Designing a nanobody against a transcriptional regulator from Actinomycetes

Target sequence, possibly a single domain of the regulator: MPRETIETVARSRAITAAAVLQQLVDLRAYPHRHLAVAAYAPGGDSISQALAAADYLSHTGWELINVTEVGSSRTLHAIMRRR

Starting nanobody, numbered sequentially along the chain: EVQLVESGGGLVQAGGSLRLSCAASGFTVSTKIMYWYRQAPGKEREWVAAILRSGNTVYADSVKGRFTISRDNSKNTVYLQMNSLKPEDTAVYYCNVLDVTNIRNLKSYWGQGTQVTVSS

Predicted structure:
């Protein structure tokens, strides 16, 4: 199970919805303007978690720009931009 | 008790329009993220649209520009306006809410669904 840190998030420019919702990473130190919130679960649960994370972030200085599916995988990205 | 009741489904010709309703009870729709999903026979359920607490709306690529999610807080109801319907939109449409009060135990509630059939 990969451990998400500010370093790994900054390198990949992505964070899992779970890490956002569980507040595992202090994103105030995140250095980029854009961040992807990634969720993976077939059958729709991934989008619910991704949007819940995006909604949480929207109260902490982020805005949701877009939601996109990545390839043919069951991975969804909520693309966030720092206000 | 949380309940979601969808209505407004039916048979429509391609190019037509339908408006689905999701009447909610047990919570206030403006305080939650509200979702529409659909499931066609033999396929996995797929997300269609969501309206965030802020009122911001987001859509799956397959429905952008054709479908509009909205809500009426005075009626505690969420809508899905479906325009330019295609046979590929044929599915049972479900309303959904995700309760995030307990971040460690997210709880999802579903309606019974409403059938939409688009004939060519």
């Amino acid at each position: 199970m990969p451990r998400e840190t500010i370093e790994t998030v900054a390198r990949s420019r992505a964070i899992t919805a779970a890490a956002v919702l569980q507040q595992l990473v202090d994103l105030r130190a995140y250095p980029h303007r854009h961040l992807a919130v990634a969720a993976y679960a077939p059958g729709g649960d991934s989008i619910s978690q991704a949007l819940a994370a995006a909604d949480y972030l929207s109260h902490t200085g982020w805005e949701l720009i877009n939601v996109t599916e990545v390839g043919s995988s069951r991975t969804l990205h909520a693309i966030m931009r720092r206000r | 008790e949380v309940q979601l009741v969808e209505s407004g489904g039916g048979l429509v010709q391609a190019g037509g329009s339908l408006r689905l309703s999701c009447a909610a009870s047990g919570f206030t729709v403006s305080t939650k993220i509200m979702y529409w999903y659909r499931q066609a026979p033999g396929k996995e359920r797929e997300w269609v649209a969501a309206i965030l607490r802020s009122g911001n709306t987001v859509y799956a690529d397959s429905v952008k520009g054709r479908f509009t999610i909205s809500r009426d807080n005075s009626k505690n109801t969420v809508y899905l306006q479906m325009n330019s319907l295609k046979p590929e939109d044929t599915a049972v449409y479900y309303c959904n809410v995700l309760d995030v009060t307990n971040i460690r135990n997210l709880k999802s509630y579903w309606g019974q669904g409403t059938q939409v059939t688009v004939s060519s």

All structures and binding outcomes here are computed predictions, and none has been measured.

Variant 1. The template, meaning the best design so far, begins as the starting nanobody. Its Arg53, in CDR2, forms a salt bridge with Asp55 on a target helix. Would isoleucine in place of Arg53 be a step backward for this binder? Prediction: Yes, modelled binding worsens greatly, and the template stays. The variant finds no reliable position on the target, probably because a hydrocarbon side chain cannot replace the charge pairing with the target's Asp55.

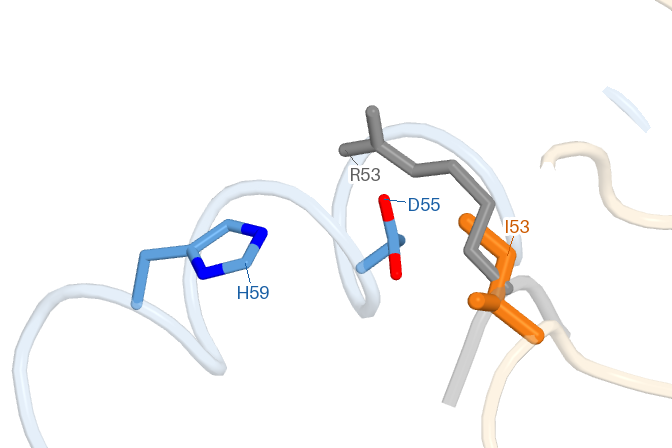
Isoleucine in place of Arg53 near target Asp55 and His59, with the old side chain gray, the new one orange and target residues blue. The close-ups each come from a single predicted structure, whose polar contacts are dashed; the description keeps to bonds found in a majority of the models.

Variant 2. Isoleucine in place of the salt-bridging Arg53 now comes with tyrosine in place of Asn96, a CDR3 residue that grazes target Ser48. Does this pair damage binding? Prediction: It does; computed binding suffers heavily, and both swaps are dropped. No dependable complex emerges. The isoleucine is harmful enough alone, so all we learn about the tyrosine is that it offers no rescue.

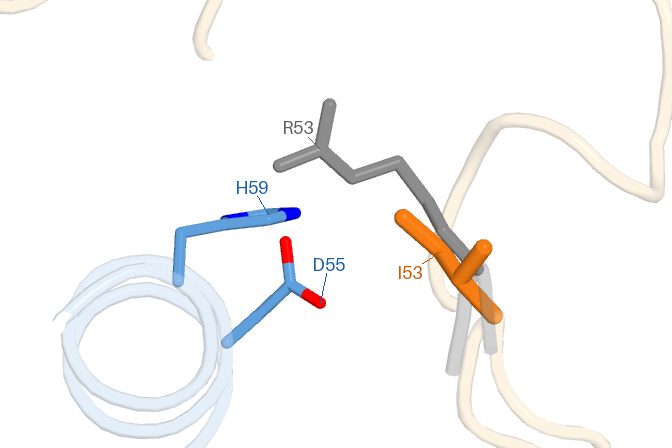
Isoleucine in place of Arg53, with target Asp55 and His59.

Variant 3. This variant has proline in place of Arg53, the partner of target Asp55, and isoleucine in place of Leu98, which rests against target Ser48 from CDR3. What is your call: keep, cut or indifferent? Prediction: Cut; expected binding is much worse, with no credible docking. Proline removes the charge and restricts the loop's backbone, while isoleucine branches closer to the backbone than leucine does. The missing salt bridge is the likelier cause, but the swaps are not separated.

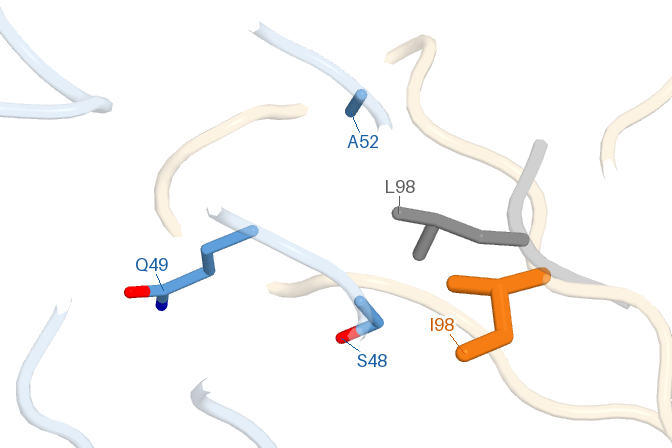
Isoleucine in place of Leu98, with target Ser48, Gln49 and Ala52.

Variant 4. In CDR1, Tyr35 lies against target Ser48 and Leu51 and hydrogen-bonds to the backbone of that serine. In CDR2, Leu52 brushes target Asp55 and Leu64. Can you tell whether tryptophan in place of Tyr35, with glycine in place of Leu52, improves or worsens binding? Prediction: It worsens it greatly, so the template stands. The binder's placement becomes uncertain. The larger ring may crowd the target helix, or glycine may leave CDR2 too loose.

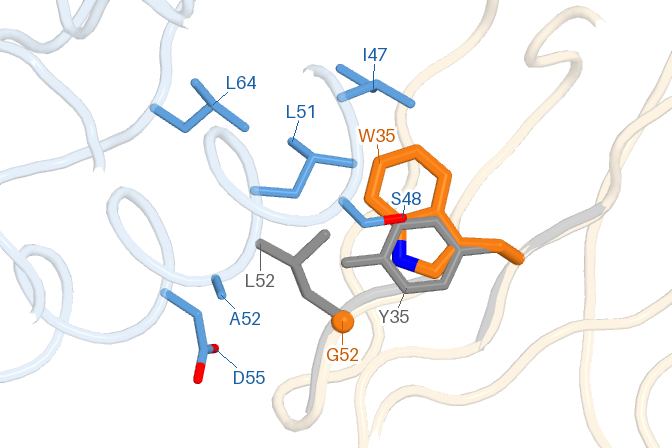
Tryptophan in place of Tyr35 and glycine in place of Leu52, overlaid on the template's pose near target Ser48, Leu51, Asp55 and Leu64.

Variant 5. Val58 in CDR2 sits on a hydrophobic patch of target Leu51, Leu64 and Val67, while Leu106 in CDR3 just reaches target Leu21 and Gln49. Would you expect lysine in place of Val58, with phenylalanine in place of Leu106, to destabilise the complex? Prediction: Yes, the complex is likely to be severely destabilised, and neither swap is kept. No convincing arrangement is found. A charge on that greasy patch is a plausible cause, though the bulkier phenylalanine could contribute.

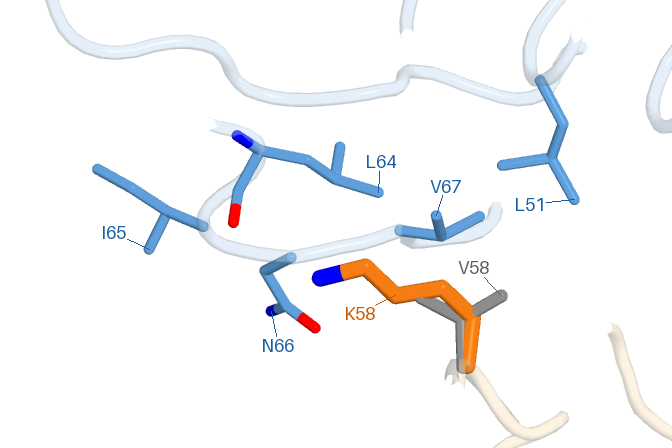
Lysine in place of Val58, overlaid on the template's pose near target Leu51, Leu64 and Val67.

Variant 6. The binder's Arg53 pairs with target Asp55, and its Asn96 lightly meets target Ser48. What is the binding outcome of aspartate in place of each? Prediction: A large reduction, which leaves the template unchanged. The model cannot place the variant with any certainty. At binder position 53, attraction to the target's Asp55 presumably turns into repulsion, and the other aspartate's share is unknown.

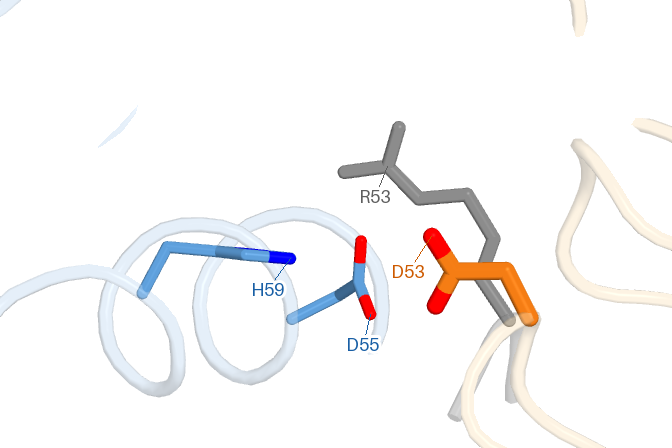
Aspartate in place of Arg53, overlaid on the template's pose near target Asp55 and His59.

Variant 7. Would leucine in place of Arg53, the binder's ionic link to target Asp55, be a step backward? Prediction: Yes, modelled binding worsens sharply and the swap is discarded. Again no trustworthy complex forms. Leucine and isoleucine each fare badly alone, which suggests that this spot needs arginine's charge or reach more than hydrophobic bulk.

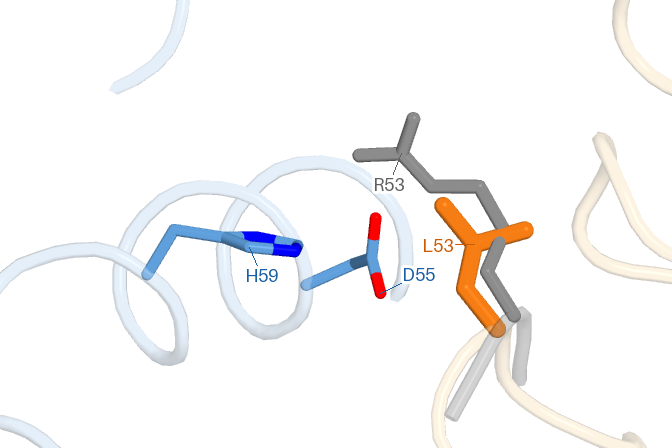
Leucine in place of Arg53, overlaid on the template's pose near target Asp55 and His59.

Variant 8. In CDR1, Ile33 leans on target Asp55, and Tyr35 contacts target Ser48 and Leu51. Does glutamate in place of Ile33, with proline in place of Tyr35, damage binding? Prediction: It does; expected binding suffers badly, and the template is retained. The binder has no well-defined seat. Glutamate would bring negative charge close to the target's aspartate, and proline could distort the binder's backbone, so either may be responsible.

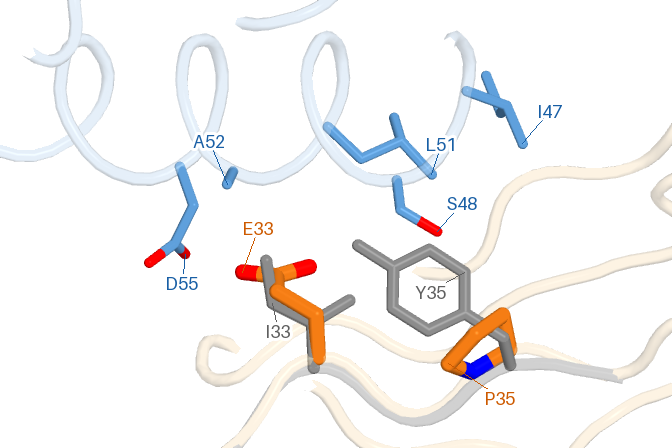
Glutamate in place of Ile33 and proline in place of Tyr35, overlaid on the template's pose near target Ser48, Leu51 and Asp55.

Variant 9. In CDR3, Asn96 skims target Ser48 and Leu98 presses against it. What is your call on leucine in place of Asn96 with proline in place of Leu98: keep, cut or indifferent? Prediction: Cut; computed binding is far worse, and the docking is unreliable. Proline lacks a backbone hydrogen-bond donor and may disturb the base of the loop, although the new leucine cannot be cleared of blame.

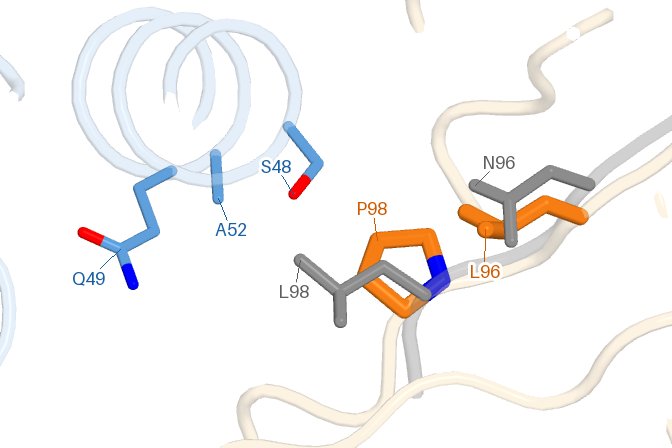
Leucine in place of Asn96 and proline in place of Leu98, with target Ser48, Gln49 and Ala52.

Variant 10. The binder's Tyr35 covers target Ser48 and Leu51 and hydrogen-bonds to the serine's backbone. Can you tell whether asparagine in place of Tyr35 improves or worsens binding? Prediction: It improves it greatly, and this variant becomes the template. The asparagine only brushes target Leu51, but its neighbours rearrange. Binder Ala50 now meets that leucine, binder Asn56 hydrogen-bonds to the backbone of target Leu64, and binder Val58 trades target Leu51 for Asn66. Binder Tyr37 loses its hydrogen bond to target Ser48. The tyrosine ring at position 35 may have been keeping CDR2 from settling onto the target.

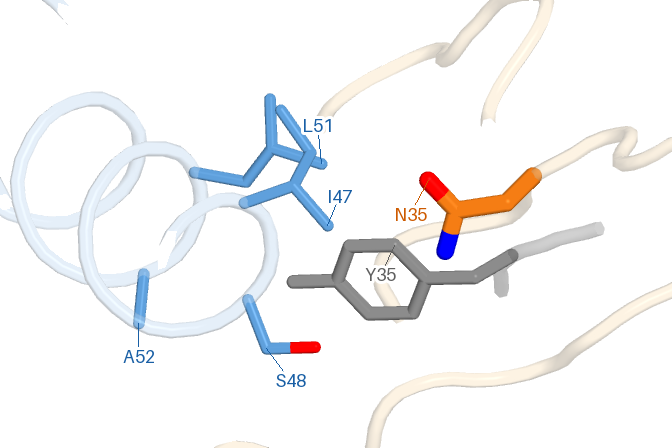
Asparagine in place of Tyr35, with target Ile47, Ser48, Leu51 and Ala52.

Variant 11. The binder's Val58 now touches target Leu64, Asn66 and Val67, and its Ile103 in CDR3 touches target Leu21. Would you expect isoleucine in place of Val58, with valine in place of Ile103, to destabilise the complex? Prediction: No, stability likely stays about the same, so the template is not replaced. The isoleucine adds a contact with target Ile65, the valine still reaches target Leu21, and binder Asp61 loses a hydrogen bond to target Thr68. Both swaps preserve branched, hydrophobic character, which probably explains the tolerance.

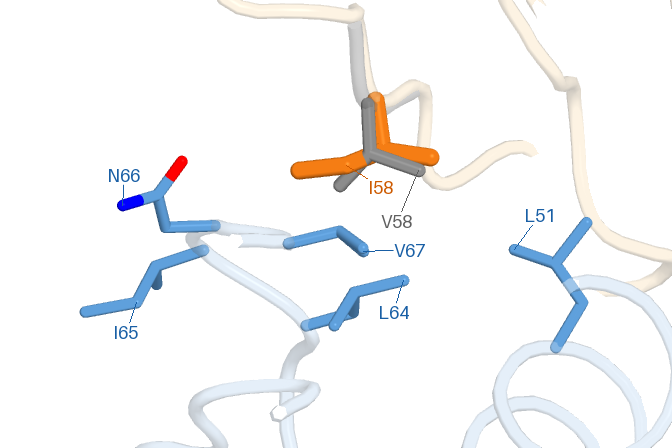
Isoleucine in place of Val58, with target Leu51, Leu64, Ile65, Asn66 and Val67.

Variant 12. Ala50 in CDR2 rests on target Leu51, and Ile103 in CDR3 on target Leu21. What is the binding outcome of proline in place of each? Prediction: An improvement, and both prolines enter the template. Each keeps its predecessor's partner, while binder Asp61 gives up its hydrogen bond to target Thr68, so the contacts do not explain the gain. The rings may stiffen the loops in a useful shape, but neither can be credited alone.

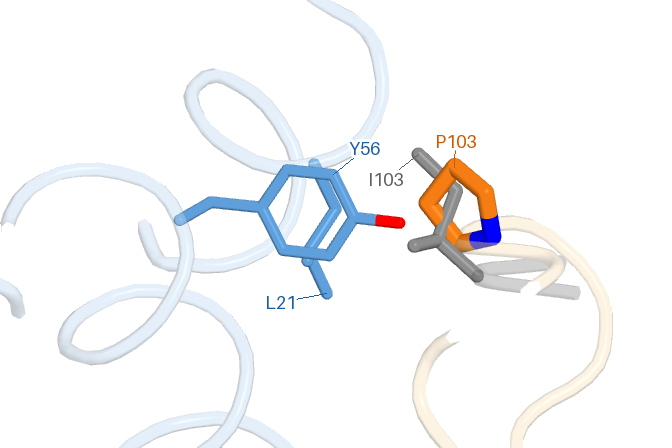
Proline in place of Ile103, with target Leu21 and Tyr56.

Variant 13. In this template, Leu52 nestles among target Leu51, Ala54, Asp55 and Leu64, while Arg53 holds target Asp55 by a salt bridge and a backbone hydrogen bond. Would glutamate in place of Leu52, with threonine in place of Arg53, be a step backward? Prediction: Yes, modelled binding worsens greatly, and both are rejected. No reliable complex remains. The pair removes a positive charge and adds a negative one beside the target's aspartate, in a partly hydrophobic niche, and both changes plausibly hurt.

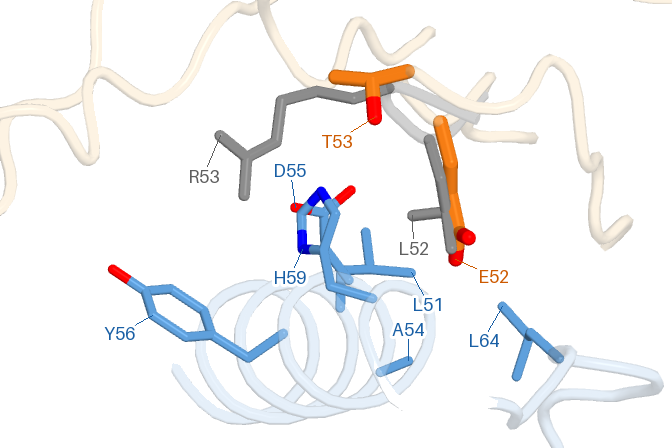
Glutamate in place of Leu52 and threonine in place of Arg53, overlaid on the template's pose near target Leu51, Ala54, Asp55 and Leu64.

Variant 14. The binder's Asn35 grazes target Ile47 and Leu51. Its Asn56, in CDR2, lies against target Leu64 and hydrogen-bonds to that residue's backbone. Does serine in place of Asn35, with leucine in place of Asn56, damage binding? Prediction: It doesn't; expected binding improves, and this becomes the template. The serine makes no lasting contact, while the leucine meets target Leu64 without the hydrogen bond. The binder also repositions. Its framework residues Tyr37, Glu44 and Arg45 engage the target loop at Pro42 and Gly44, while its Ile33, Trp47 and Leu52 let go of target Asp55, Val67 and Ala54, respectively. The leucine pairing and the new framework contacts may outweigh those losses, though neither swap is isolated.

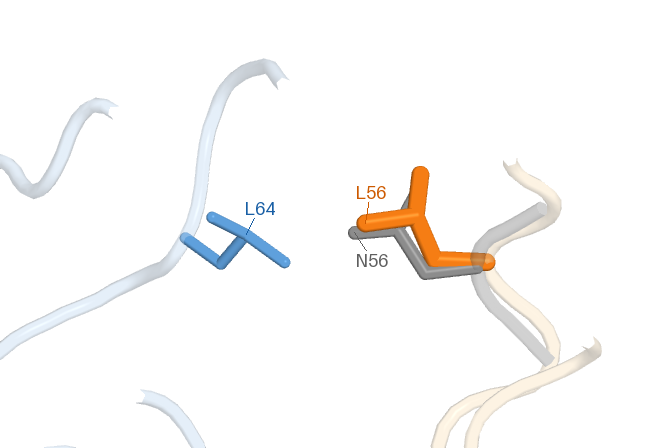
Leucine in place of Asn56 beside target Leu64, with the earlier binder overlaid on the new pose.

Variant 15. The binder's Leu98 still sits against target Ser48. What is your call on methionine in place of Leu98: keep, cut or indifferent? Prediction: Indifferent; computed binding is essentially flat, and leucine stays. Methionine keeps the contact and also reaches target Ala52. Its flexible, nonpolar chain seems to fill the same role, with the extra contact bringing no evident benefit.

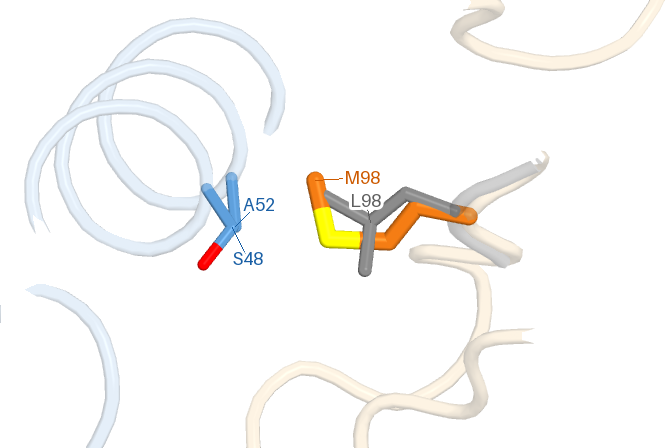
Methionine in place of Leu98, with target Ser48 and Ala52.

Variant 16. The binder's Leu56 touches target Leu64, and its Pro103 touches target Leu21 and Tyr56. Can you tell whether proline in place of Leu56, with leucine in place of Pro103, improves or worsens binding? Prediction: It worsens it, so the template holds. The new leucine keeps both target partners, but the new proline has no consistent contact. The binder slides, regaining the contacts with target Asp55, Val67 and Ala54 that variant 14 gave up. Its Tyr37 leaves target Gly44, and its Glu44 loses target Pro42 and a salt bridge to target Arg74. Losing the leucine's hold on target Leu64 may be the cause, though a more flexible CDR3 could also matter.

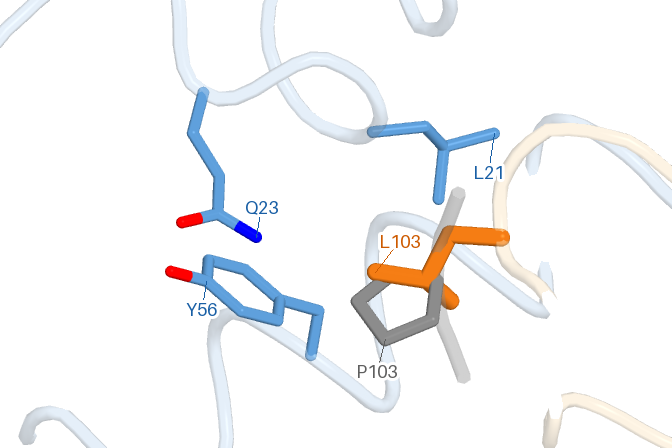
Leucine in place of Pro103, with target Leu21, Gln23 and Tyr56.

The best design overall is variant 14, which is predicted to bind far better than the start, with a confidently modelled interface. It carries serine in place of Tyr35, proline in place of Ala50, leucine in place of Asn56 and proline in place of Ile103.

Final sequence: EVQLVESGGGLVQAGGSLRLSCAASGFTVSTKIMSWYRQAPGKEREWVAPILRSGLTVYADSVKGRFTISRDNSKNTVYLQMNSLKPEDTAVYYCNVLDVTNPRNLKSYWGQGTQVTVSS

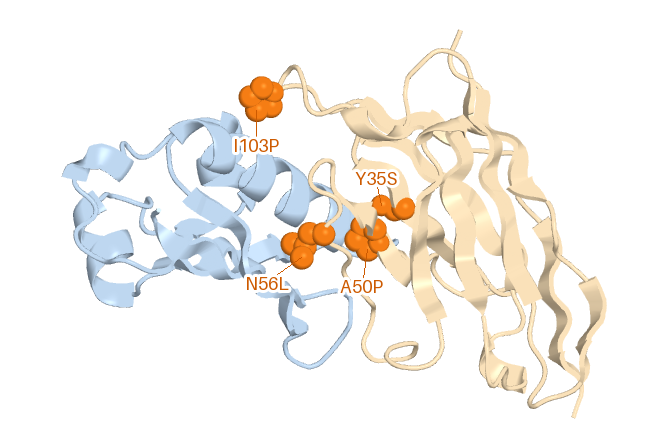
The final complex, with the target pale blue, the binder pale orange and side chains that differ from the start as orange spheres.

For this target, the predictions favor arginine at binder position 53, facing target Asp55, and a small polar residue at binder position 35 that appears to leave room for the target helix. They favor nonpolar side chains around it: binder Ile33, Pro50 and Leu52 on target Leu51, binder Leu56 and Val58 on the target strand residues Leu64 and Val67, and binder Leu98 and Pro103 on target Ser48 and Leu21. Methionine serves about as well at binder position 98, as does isoleucine at 58 in the pair tested.

The modelled framework carries part of the interface too. Binder Tyr37 and Trp47 cover target Gly44 and Ile47, and binder Glu44 and Arg45 form salt bridges with target Arg74 and Asp45, although no swap tests these residues.

The predictions argue most clearly against giving up the binder's Arg53 or keeping tyrosine at its position 35. From paired swaps alone, they also caution against acidic residues near target Asp55, lysine at binder position 58, tryptophan at 35, and proline at 35, 56 or 98.